# A nanobody against a type I restriction modification specificity domain

The surface covered by this nanobody consisted mostly of loops, with a short piece of strand and part of a helix. Exposed leucine, valine and phenylalanine side chains lay among glutamines and positively charged residues. It belonged to a type I restriction modification DNA specificity domain-containing protein from the Mycoplasma mycoides group.

Target sequence: MTKLRGGGIKLYNLFSIHNVRGLNKDVLEEGTEFDYITRTSKNQGILQTTGKIDNIEFNEQNTWSLGLLQITFFYRKRKWYAGQFVRKIVPKFQVTENVALYLTTLLNSKRQYFLQYLVSDIDRIFLDTEISLPLLNQKVDIQYINNFISAIKKIIVKDLVLWNNDKINIIKKITAYSE

Starting nanobody: EVQLLESGGGLVQPGGSLRLSCAASGFSVSDYDMSWVRQAPGKGPEWVSGIDDEDGDTYYADSVQGRFTISRDNSKNTLYLQMNSLRAEDTAVYYCARIEEKFDSYGYSIRLRFSRGQGTLVTVSS

The two are predicted to dock like this:
């Protein structure tokens, strides 16, 4: 009953935000080892893949990309290079896959708020923004969030299985009737 | 000299349509990401829509998705915003903006710059 939603916390306590090297598409190499991330909100921000680009520092996995023009946050599971209008957001604590999913959803739920400040100092506005999430001893309650997301995943998988079985049963009934 | 001239604004009833135009000079609209930004009375600027400089992909704020369409005509060096199903909350001065990144000597982005025209007023009122 009690704990949850308890805490407002400023994003600067959880993340840092970084300018990254913006690469023109013309300098990309053949290959699939790295994602090339732009400000698009489609395909998880991935415009294409690229091979390693010599003498250019790539961005680490387990960070977020932020497309500035639509204000879209995507968690990066692979090393990446950026195009224009992209920020790198680095967590200040170790993030599990489930916590990353939770935070990504929460950050994107604030898209309309951030869009109001797109033509302003968005980096400062991001860091000063407060979010509400499960806290334990004034830190992100990682175990609670992991368990919450795991439970949601189990419910979704169960519903998909039931839906699929129902579809198969309906097709069988229709096919038998048409005979 | 870079210039952006917005036109097509006016008074329209709710549910109506308008098409805004932005004539660009001093640069090619196909070489830059272009956007429409609006500012309602007493509020800060709000990004509305954008179009990608190379692939022509279009992007929209949630508030206008499905009602507004950004496009460009590279032969006329002109950007457009087709606005359908207008609502009172769409009342604003609409600006065409060229978007550019400023880079440091190492190629890292420093900031975004929105270069805009003087705007065109859209008033949605019964």
């Amino acid at each position: 009953m009690t704990k949850l939603r308890g805490g407002g916390i400023k994003l600067y306590n959880l993340f840092s935000i970084h300018n990254v090297r913006g690469l023109n598409k013309d300098v990309l190499e053949e290959g699939t080892e790295f994602d090339y991330i732009t400000r698009t909100s489609k395909n998880q921000g991935i415009l294409q893949t690229t091979g390693k680009i010599d003498n250019i520092e790539f961005n680490e996995q387990n960070t977020w990309s932020l497309g500035l023009l639509q204000i879209t946050f995507f968690y990066r599971k692979r090393k990446w290079y950026a195009g224009q209008f992209v920020r790198k957001i680095v967590p200040k604590f170790q993030v599990t896959e489930n916590v990353a999913l939770y935070l990504t959803t929460l950050l994107n739920s604030k898209r309309q708020y951030f869009l109001q400040y797109l033509v302003s100092d968005i980096d400062r506005i991001f860091l000063d923004t407060e979010i509400s999430l499960p806290l334990l001893n004034q830190k992100v309650d990682i175990q609670y969030i992991n368990n919450f997301i795991s439970a949601i995943k189990k419910i979704i998988v169960k519903d998909l299985v039931l839906w699929n079985n129902d579809k198969i049963n309906i097709i069988k009934k229709i096919t038998a009737y048409s005979e | 000299e870079v210039q952006l001239l917005e036109s097509g604004g006016g008074l329209v009833q709710p549910g109506g349509s308008l098409r805004l135009s932005c004539a660009a000079s001093g640069f090619s609209v196909s070489d830059y990401d272009m956007s429409w930004v609006r500012q309602a009375p007493g509020k800060g600027p709000e990004w509305v829509s954008g179009i990608d400089d190379e692939d022509g992909d279009t992007y929209y704020a949630d508030s206008v998705q499905g009602r507004f369409t950004i496009s460009r005509d590279n032969s006329k060096n002109t950007l457009y915003l087709q606005m359908n199903s207008l609502r009172a909350e769409d009342t604003a001065v609409y600006y065409c903006a060229r978007i550019e990144e400023k880079f440091d000597s190492y190629g890292y982005s420093i900031r975004l710059r929105f270069s805009r025209g003087q705007g065109t007023l859209v008033t949605v009122s019964s």

All structures, and all gains, losses and ties in binding, were computed rather than measured. Numbering runs sequentially along each chain, without an antibody scheme. Every mutation was in the binder, and each mutant was built on and compared with the template, the best design up to that point.

## The CDR loops and their edges

Tyr59Ser with Ile110Thr was expected to bind about as well as the starting template, which was kept. In CDR2, Tyr59 had rested against target Thr40 and Gln70, whereas serine hardly reached the surface. CDR3 position 110 stayed peripheral. New contacts, including hydrogen bonds from binder Glu54 and Asp55 to target Thr38 and Thr40, may have offset the lost ring.

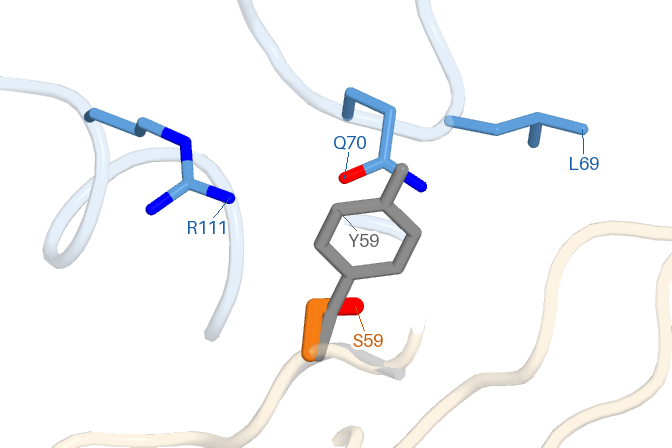
Tyr59Ser, with the old side chain in gray overlaid on the new pose, the new one in orange, and target Leu69, Gln70 and Arg111 in blue. These views use one predicted model apiece and draw its polar contacts as dashes; some don't hold up in repeat predictions, and the text doesn't count them.

Tyr108Phe and Leu112Val, both in CDR3, were expected to give a weaker binder. Tyr108 had lain against target Val20 and Arg21, and Leu112 against target Leu68 and Phe85. The mutant could not be placed reliably, so the missing hydroxyl and the shorter hydrophobic side chain both remained suspects.

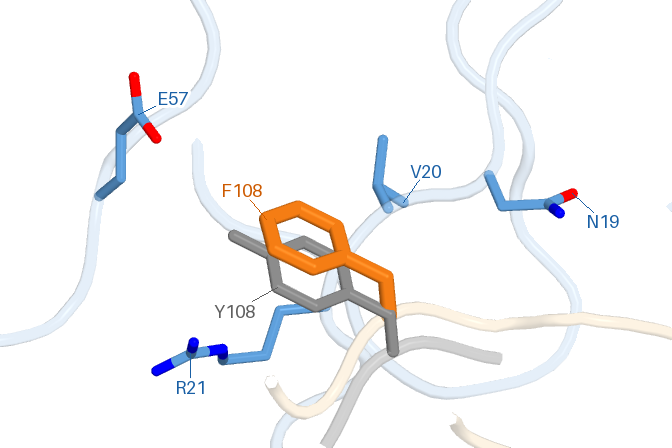
Tyr108Phe beside target Asn19, Val20, Arg21 and Glu57.

For Gly107Gln with Ser109Tyr, the prediction was also a weaker binder. Gly107 had skimmed target Arg21 and Gly22, while the backbone of Ser109 hydrogen-bonded to target Asn19. Larger side chains may have crowded this part of CDR3, though no dependable pose emerged to show it.

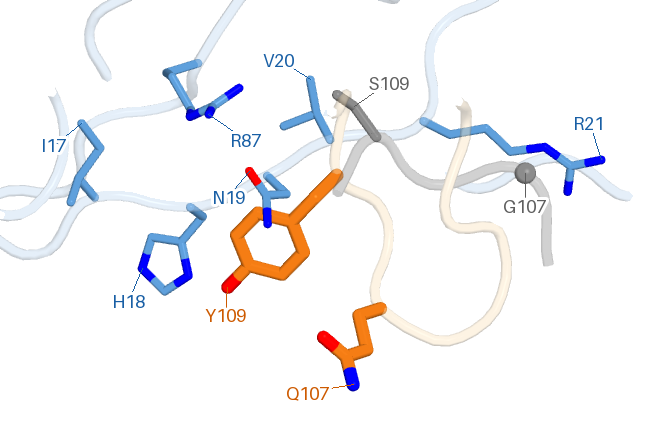
Gly107Gln and Ser109Tyr overlaid on the earlier pose, near target Asn19, Val20, Arg21 and Arg87.

The Asp33Thr, Glu101Arg mutant was expected to be a weaker binder, and its placement was uncertain. Asp33 in CDR1 had formed a salt bridge with target Arg39 and touched target Phe85. Glu101 in CDR3 had contacted target Gln84 and Phe85, hydrogen-bonding to the latter's backbone. Removing two acids and adding a positive charge plausibly suited this arginine-bearing surface poorly.

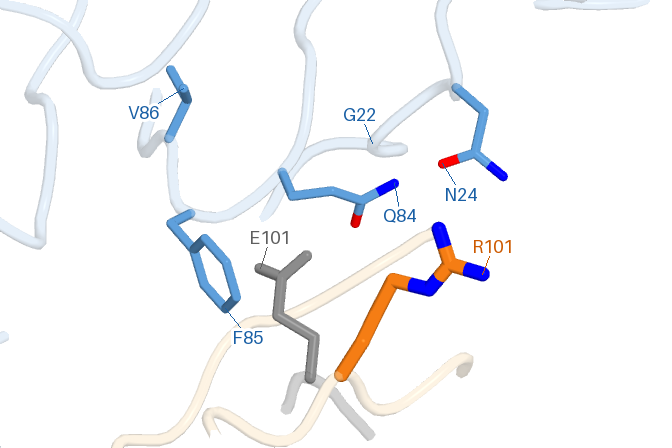
Glu101Arg near target Gln84, Phe85 and Val86.

Asp55Gln with Gly107Ala likewise gave a weaker predicted binder with no trustworthy pose. Asp55 in CDR2 had only grazed target Lys25, and Gly107 had made little contact. One possibility was that CDR3 needed glycine's backbone freedom, although the lost charge could also have mattered.

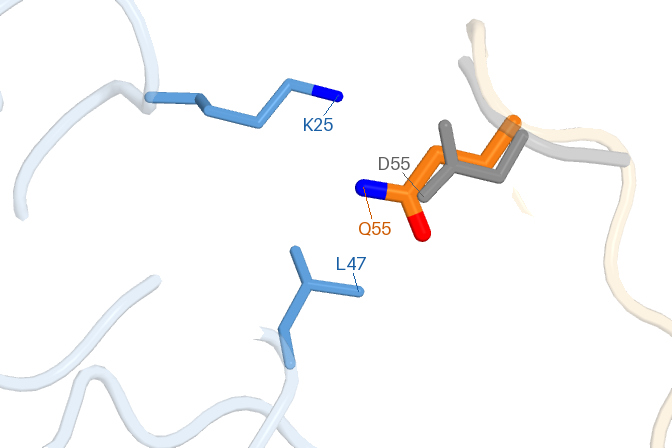
Asp55Gln overlaid on the earlier pose, with target Lys25 and Leu47.

## CDR3 and the surface around target Phe85

Lys102Leu with Arg111Gly was expected to be a stronger binder and became the template. Neither CDR3 position held a steady target contact before or after, so contacts did not explain the gain. Reduced positive charge or a change in loop shape may have helped.

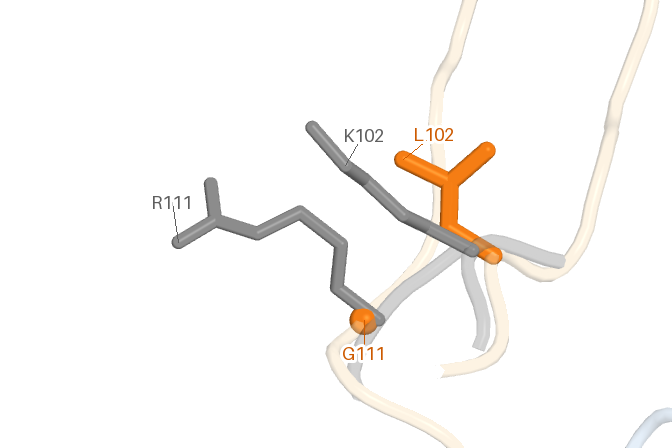
Lys102Leu and Arg111Gly, with no target residue near enough to draw.

Tyr106Ser and Phe114Leu left predicted binding about level, and the template stood. The backbone hydrogen bond from Tyr106 to target Arg21 faded to a light touch, while leucine at 114 met target Val119 as phenylalanine had. Compensation may have come from binder Asp33 settling against target Phe85 and binder Tyr108 hydrogen-bonding to target Glu57.

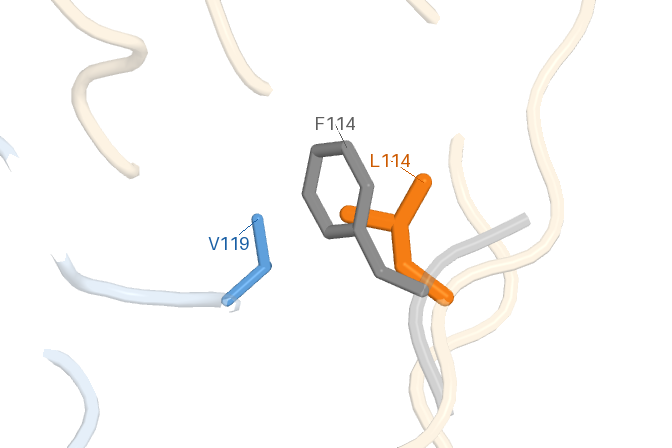
Phe114Leu beside target Val119.

Asp53Asn with Ile99Pro yielded what was expected to be a stronger binder, and both mutations entered the template. At CDR2 position 53, a salt bridge to target Arg39 became a hydrogen bond. Proline at 99 kept isoleucine's hydrophobic contacts with target Leu69 and Phe85. The contacts offered no clear reason for the gain, and neither mutation could be credited alone.

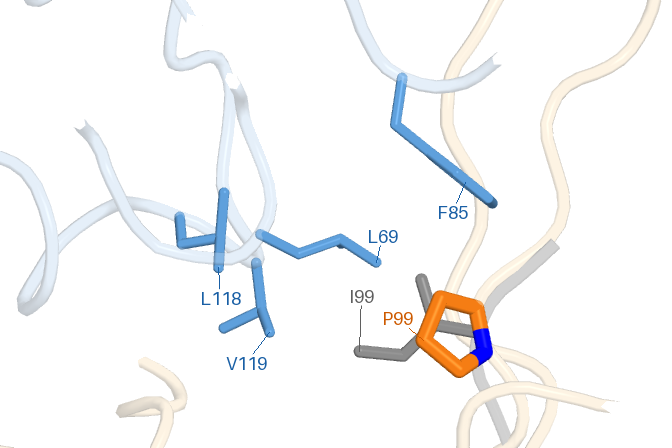
Ile99Pro among target Leu69, Phe85, Leu118 and Val119.

With Glu101Met and Tyr108Asp, the nanobody was expected to be a far weaker binder and had no reliable pose. In this template, Glu101 touched target Phe85, hydrogen-bonded to its backbone and formed a salt bridge with target Arg87. Methionine presumably could not replace those polar links, nor aspartate the ring that had covered target Val20 and Arg21.

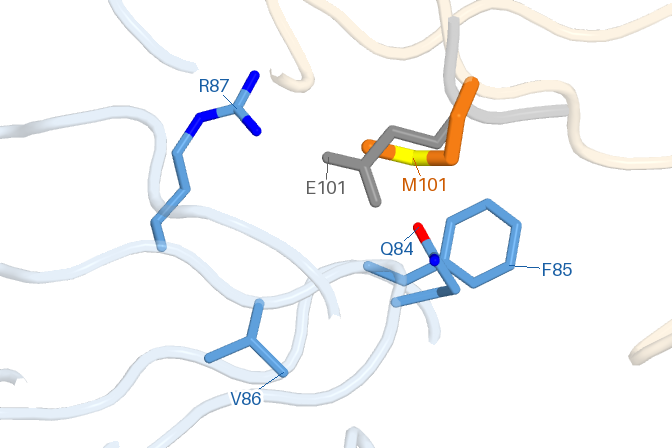
Glu101Met with target Gln84, Phe85, Val86 and Arg87.

## The target loops bearing Arg39 and Asn19

Asp52Glu with Glu100Val made no appreciable difference to expected binding and was not retained. The longer acid at CDR2 position 52 lost the salt bridge to target Arg39, and position 100 only brushed target Phe85 in either form. That bridge appeared dispensable here, perhaps because the template offered the arginine other partners.

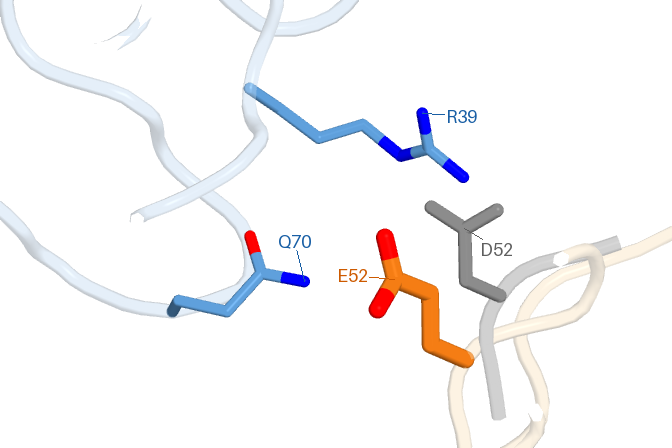
Asp52Glu near target Arg39 and Gln70.

Tyr108Phe with Ser109Thr was predicted to be a comparable binder, leaving the template unchanged. Phenylalanine still covered target Val20 and Arg21, and threonine hydrogen-bonded to target Asn19, which serine had simply rested against. Binder Glu54 gained a salt bridge to target Arg39, while binder Phe103 lost target Gly22. This tolerance pointed toward Leu112Val as the cause of the earlier Tyr108Phe mutant's decline, although the templates differed.

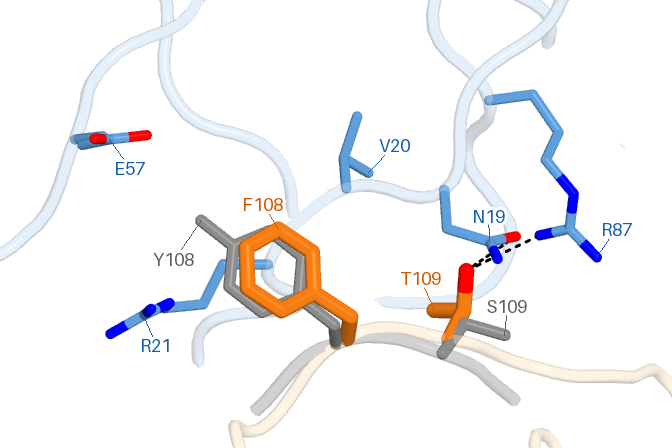
Tyr108Phe and Ser109Thr with target Asn19, Val20, Arg21, Glu57 and Arg87.

Combining Asp33Thr and Ser109Ile was expected to make a far weaker binder. Asp33 had bridged to target Arg39 and touched target Leu69, and Ser109 had sat against target Asn19. With no credible new pose, the lost charge and a bulkier nonpolar group beside the asparagine were only possible causes.

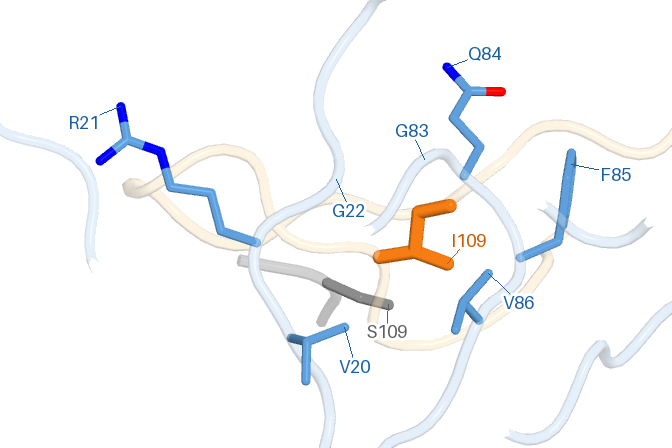
Ser109Ile overlaid on the earlier pose, with target Val20, Arg21, Gly22, Gln84 and Phe85.

Asp33Ser with Glu101Asn came out as a weaker predicted binder. Serine held target Arg39 by a hydrogen bond in place of the salt bridge. Asparagine hydrogen-bonded to target Gln84 and still touched Phe85, but lost the links to that residue's backbone and to target Arg87. Binder Phe103 and Gly107 also lost their contacts with target Gly22, suggesting a loosened CDR3.

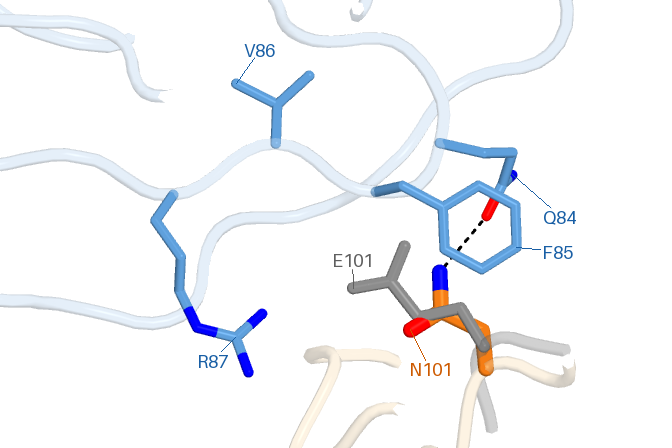
Glu101Asn beside target Gln84, Phe85, Val86 and Arg87.

## The hydrophobic patch around target Leu69 and Val119

Asp57Glu with Phe114Leu was expected to be a weaker binder. At CDR2 position 57, the salt bridge to target Lys42 became simple contact. Leucine at 114 kept target Val119 but lost Leu118, and binder framework Val37 parted from target Val119. Either mutation could have been responsible. Phe114Leu had been tolerated earlier, but in a template whose ring did not lie against target Leu118.

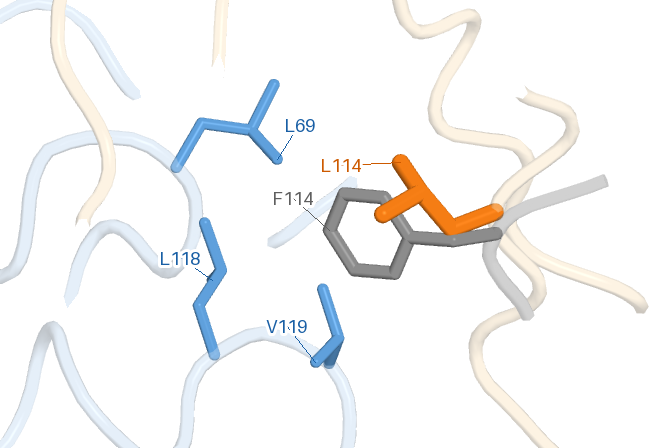
Phe114Leu with target Leu69, Leu118 and Val119.

For Pro99Tyr with Tyr108Phe, a weaker binder was again expected. Tyrosine at 99 kept target Phe85 but lost Leu69, phenylalanine at 108 kept target Arg21 but lost Val20, and binder Phe114 came away from target Leu118. Since Tyr108Phe had been tolerated on this template, an oversized ring at 99 was the likelier cause.

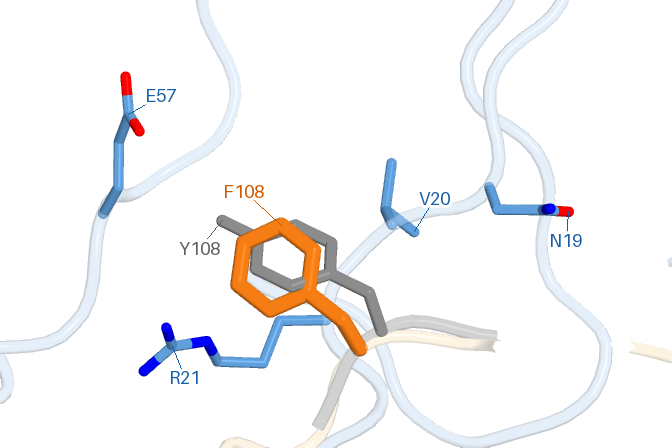
Tyr108Phe near target Asn19, Val20, Arg21 and Glu57.

Asp33Pro with Pro99Ile was expected to be a stronger binder and took over as the template. Proline at 33 gave up the salt bridge to target Arg39 and lay against target Leu69 and Phe85, as did the restored Ile99. Binder Glu54 now bridged to the arginine, and binder Asp52 reached target Leu69. A plausible reading was that CDR2 satisfied the charge while position 33 added hydrophobic cover.

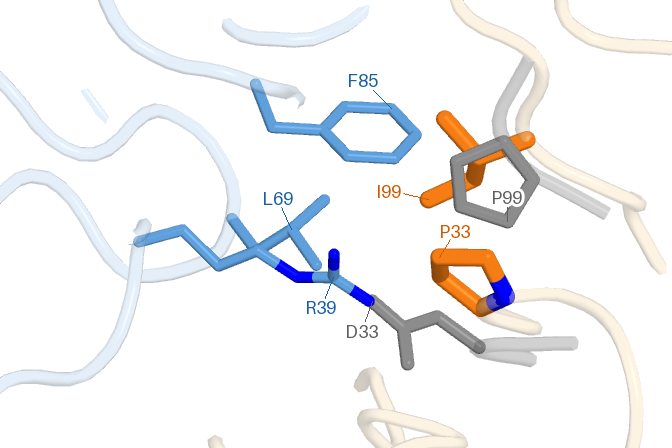
Asp33Pro and Pro99Ile with target Arg39, Leu69 and Phe85.

## The interface as a whole

The best design carried Asp33Pro, Asp53Asn, Lys102Leu and Arg111Gly. It was expected to be a far stronger binder than the start, with an interface modelled at moderate confidence.

Final nanobody: EVQLLESGGGLVQPGGSLRLSCAASGFSVSDYPMSWVRQAPGKGPEWVSGIDNEDGDTYYADSVQGRFTISRDNSKNTLYLQMNSLRAEDTAVYYCARIEELFDSYGYSIGLRFSRGQGTLVTVSS

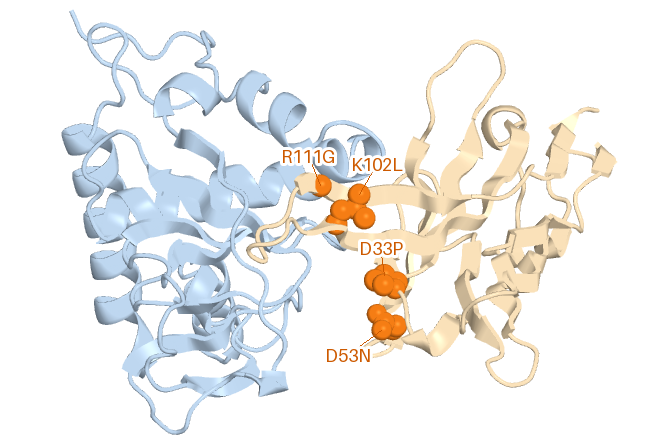
The final complex, with the target pale blue, the binder pale orange and side chains differing from the start as orange spheres.

The predictions favored hydrophobic cover over the target's nonpolar residues. Binder Pro33 and Ile99 covered target Leu69 and Phe85, binder Leu112 met target Leu68 and Phe85, and binder Phe114 met target Leu118 and Val119. Framework Val37, Pro45 and Trp47 extended that cover across target Val119 and Leu115, and an aromatic ring at binder position 108 suited target Val20 and Arg21.

They also favored acids facing the target's positive charges: binder Glu101 at target Arg87, Asp57 at target Lys42, and Asp52 and Glu54, helped by neutral Asn53, at target Arg39. Uncharged residues were preferred to the basic pair at binder positions 102 and 111, and the CDR3 stretch beside target Asn19 to Gly22 did best with glycine at 107 and serine or threonine at 109.

Because mutations came in pairs, individual cautions remained inferences. On that footing, the predictions argued against replacing binder Glu101, shortening Leu112, removing the ring at 108, enlarging Gly107, adding bulk beyond threonine at 109, or placing tyrosine at 99.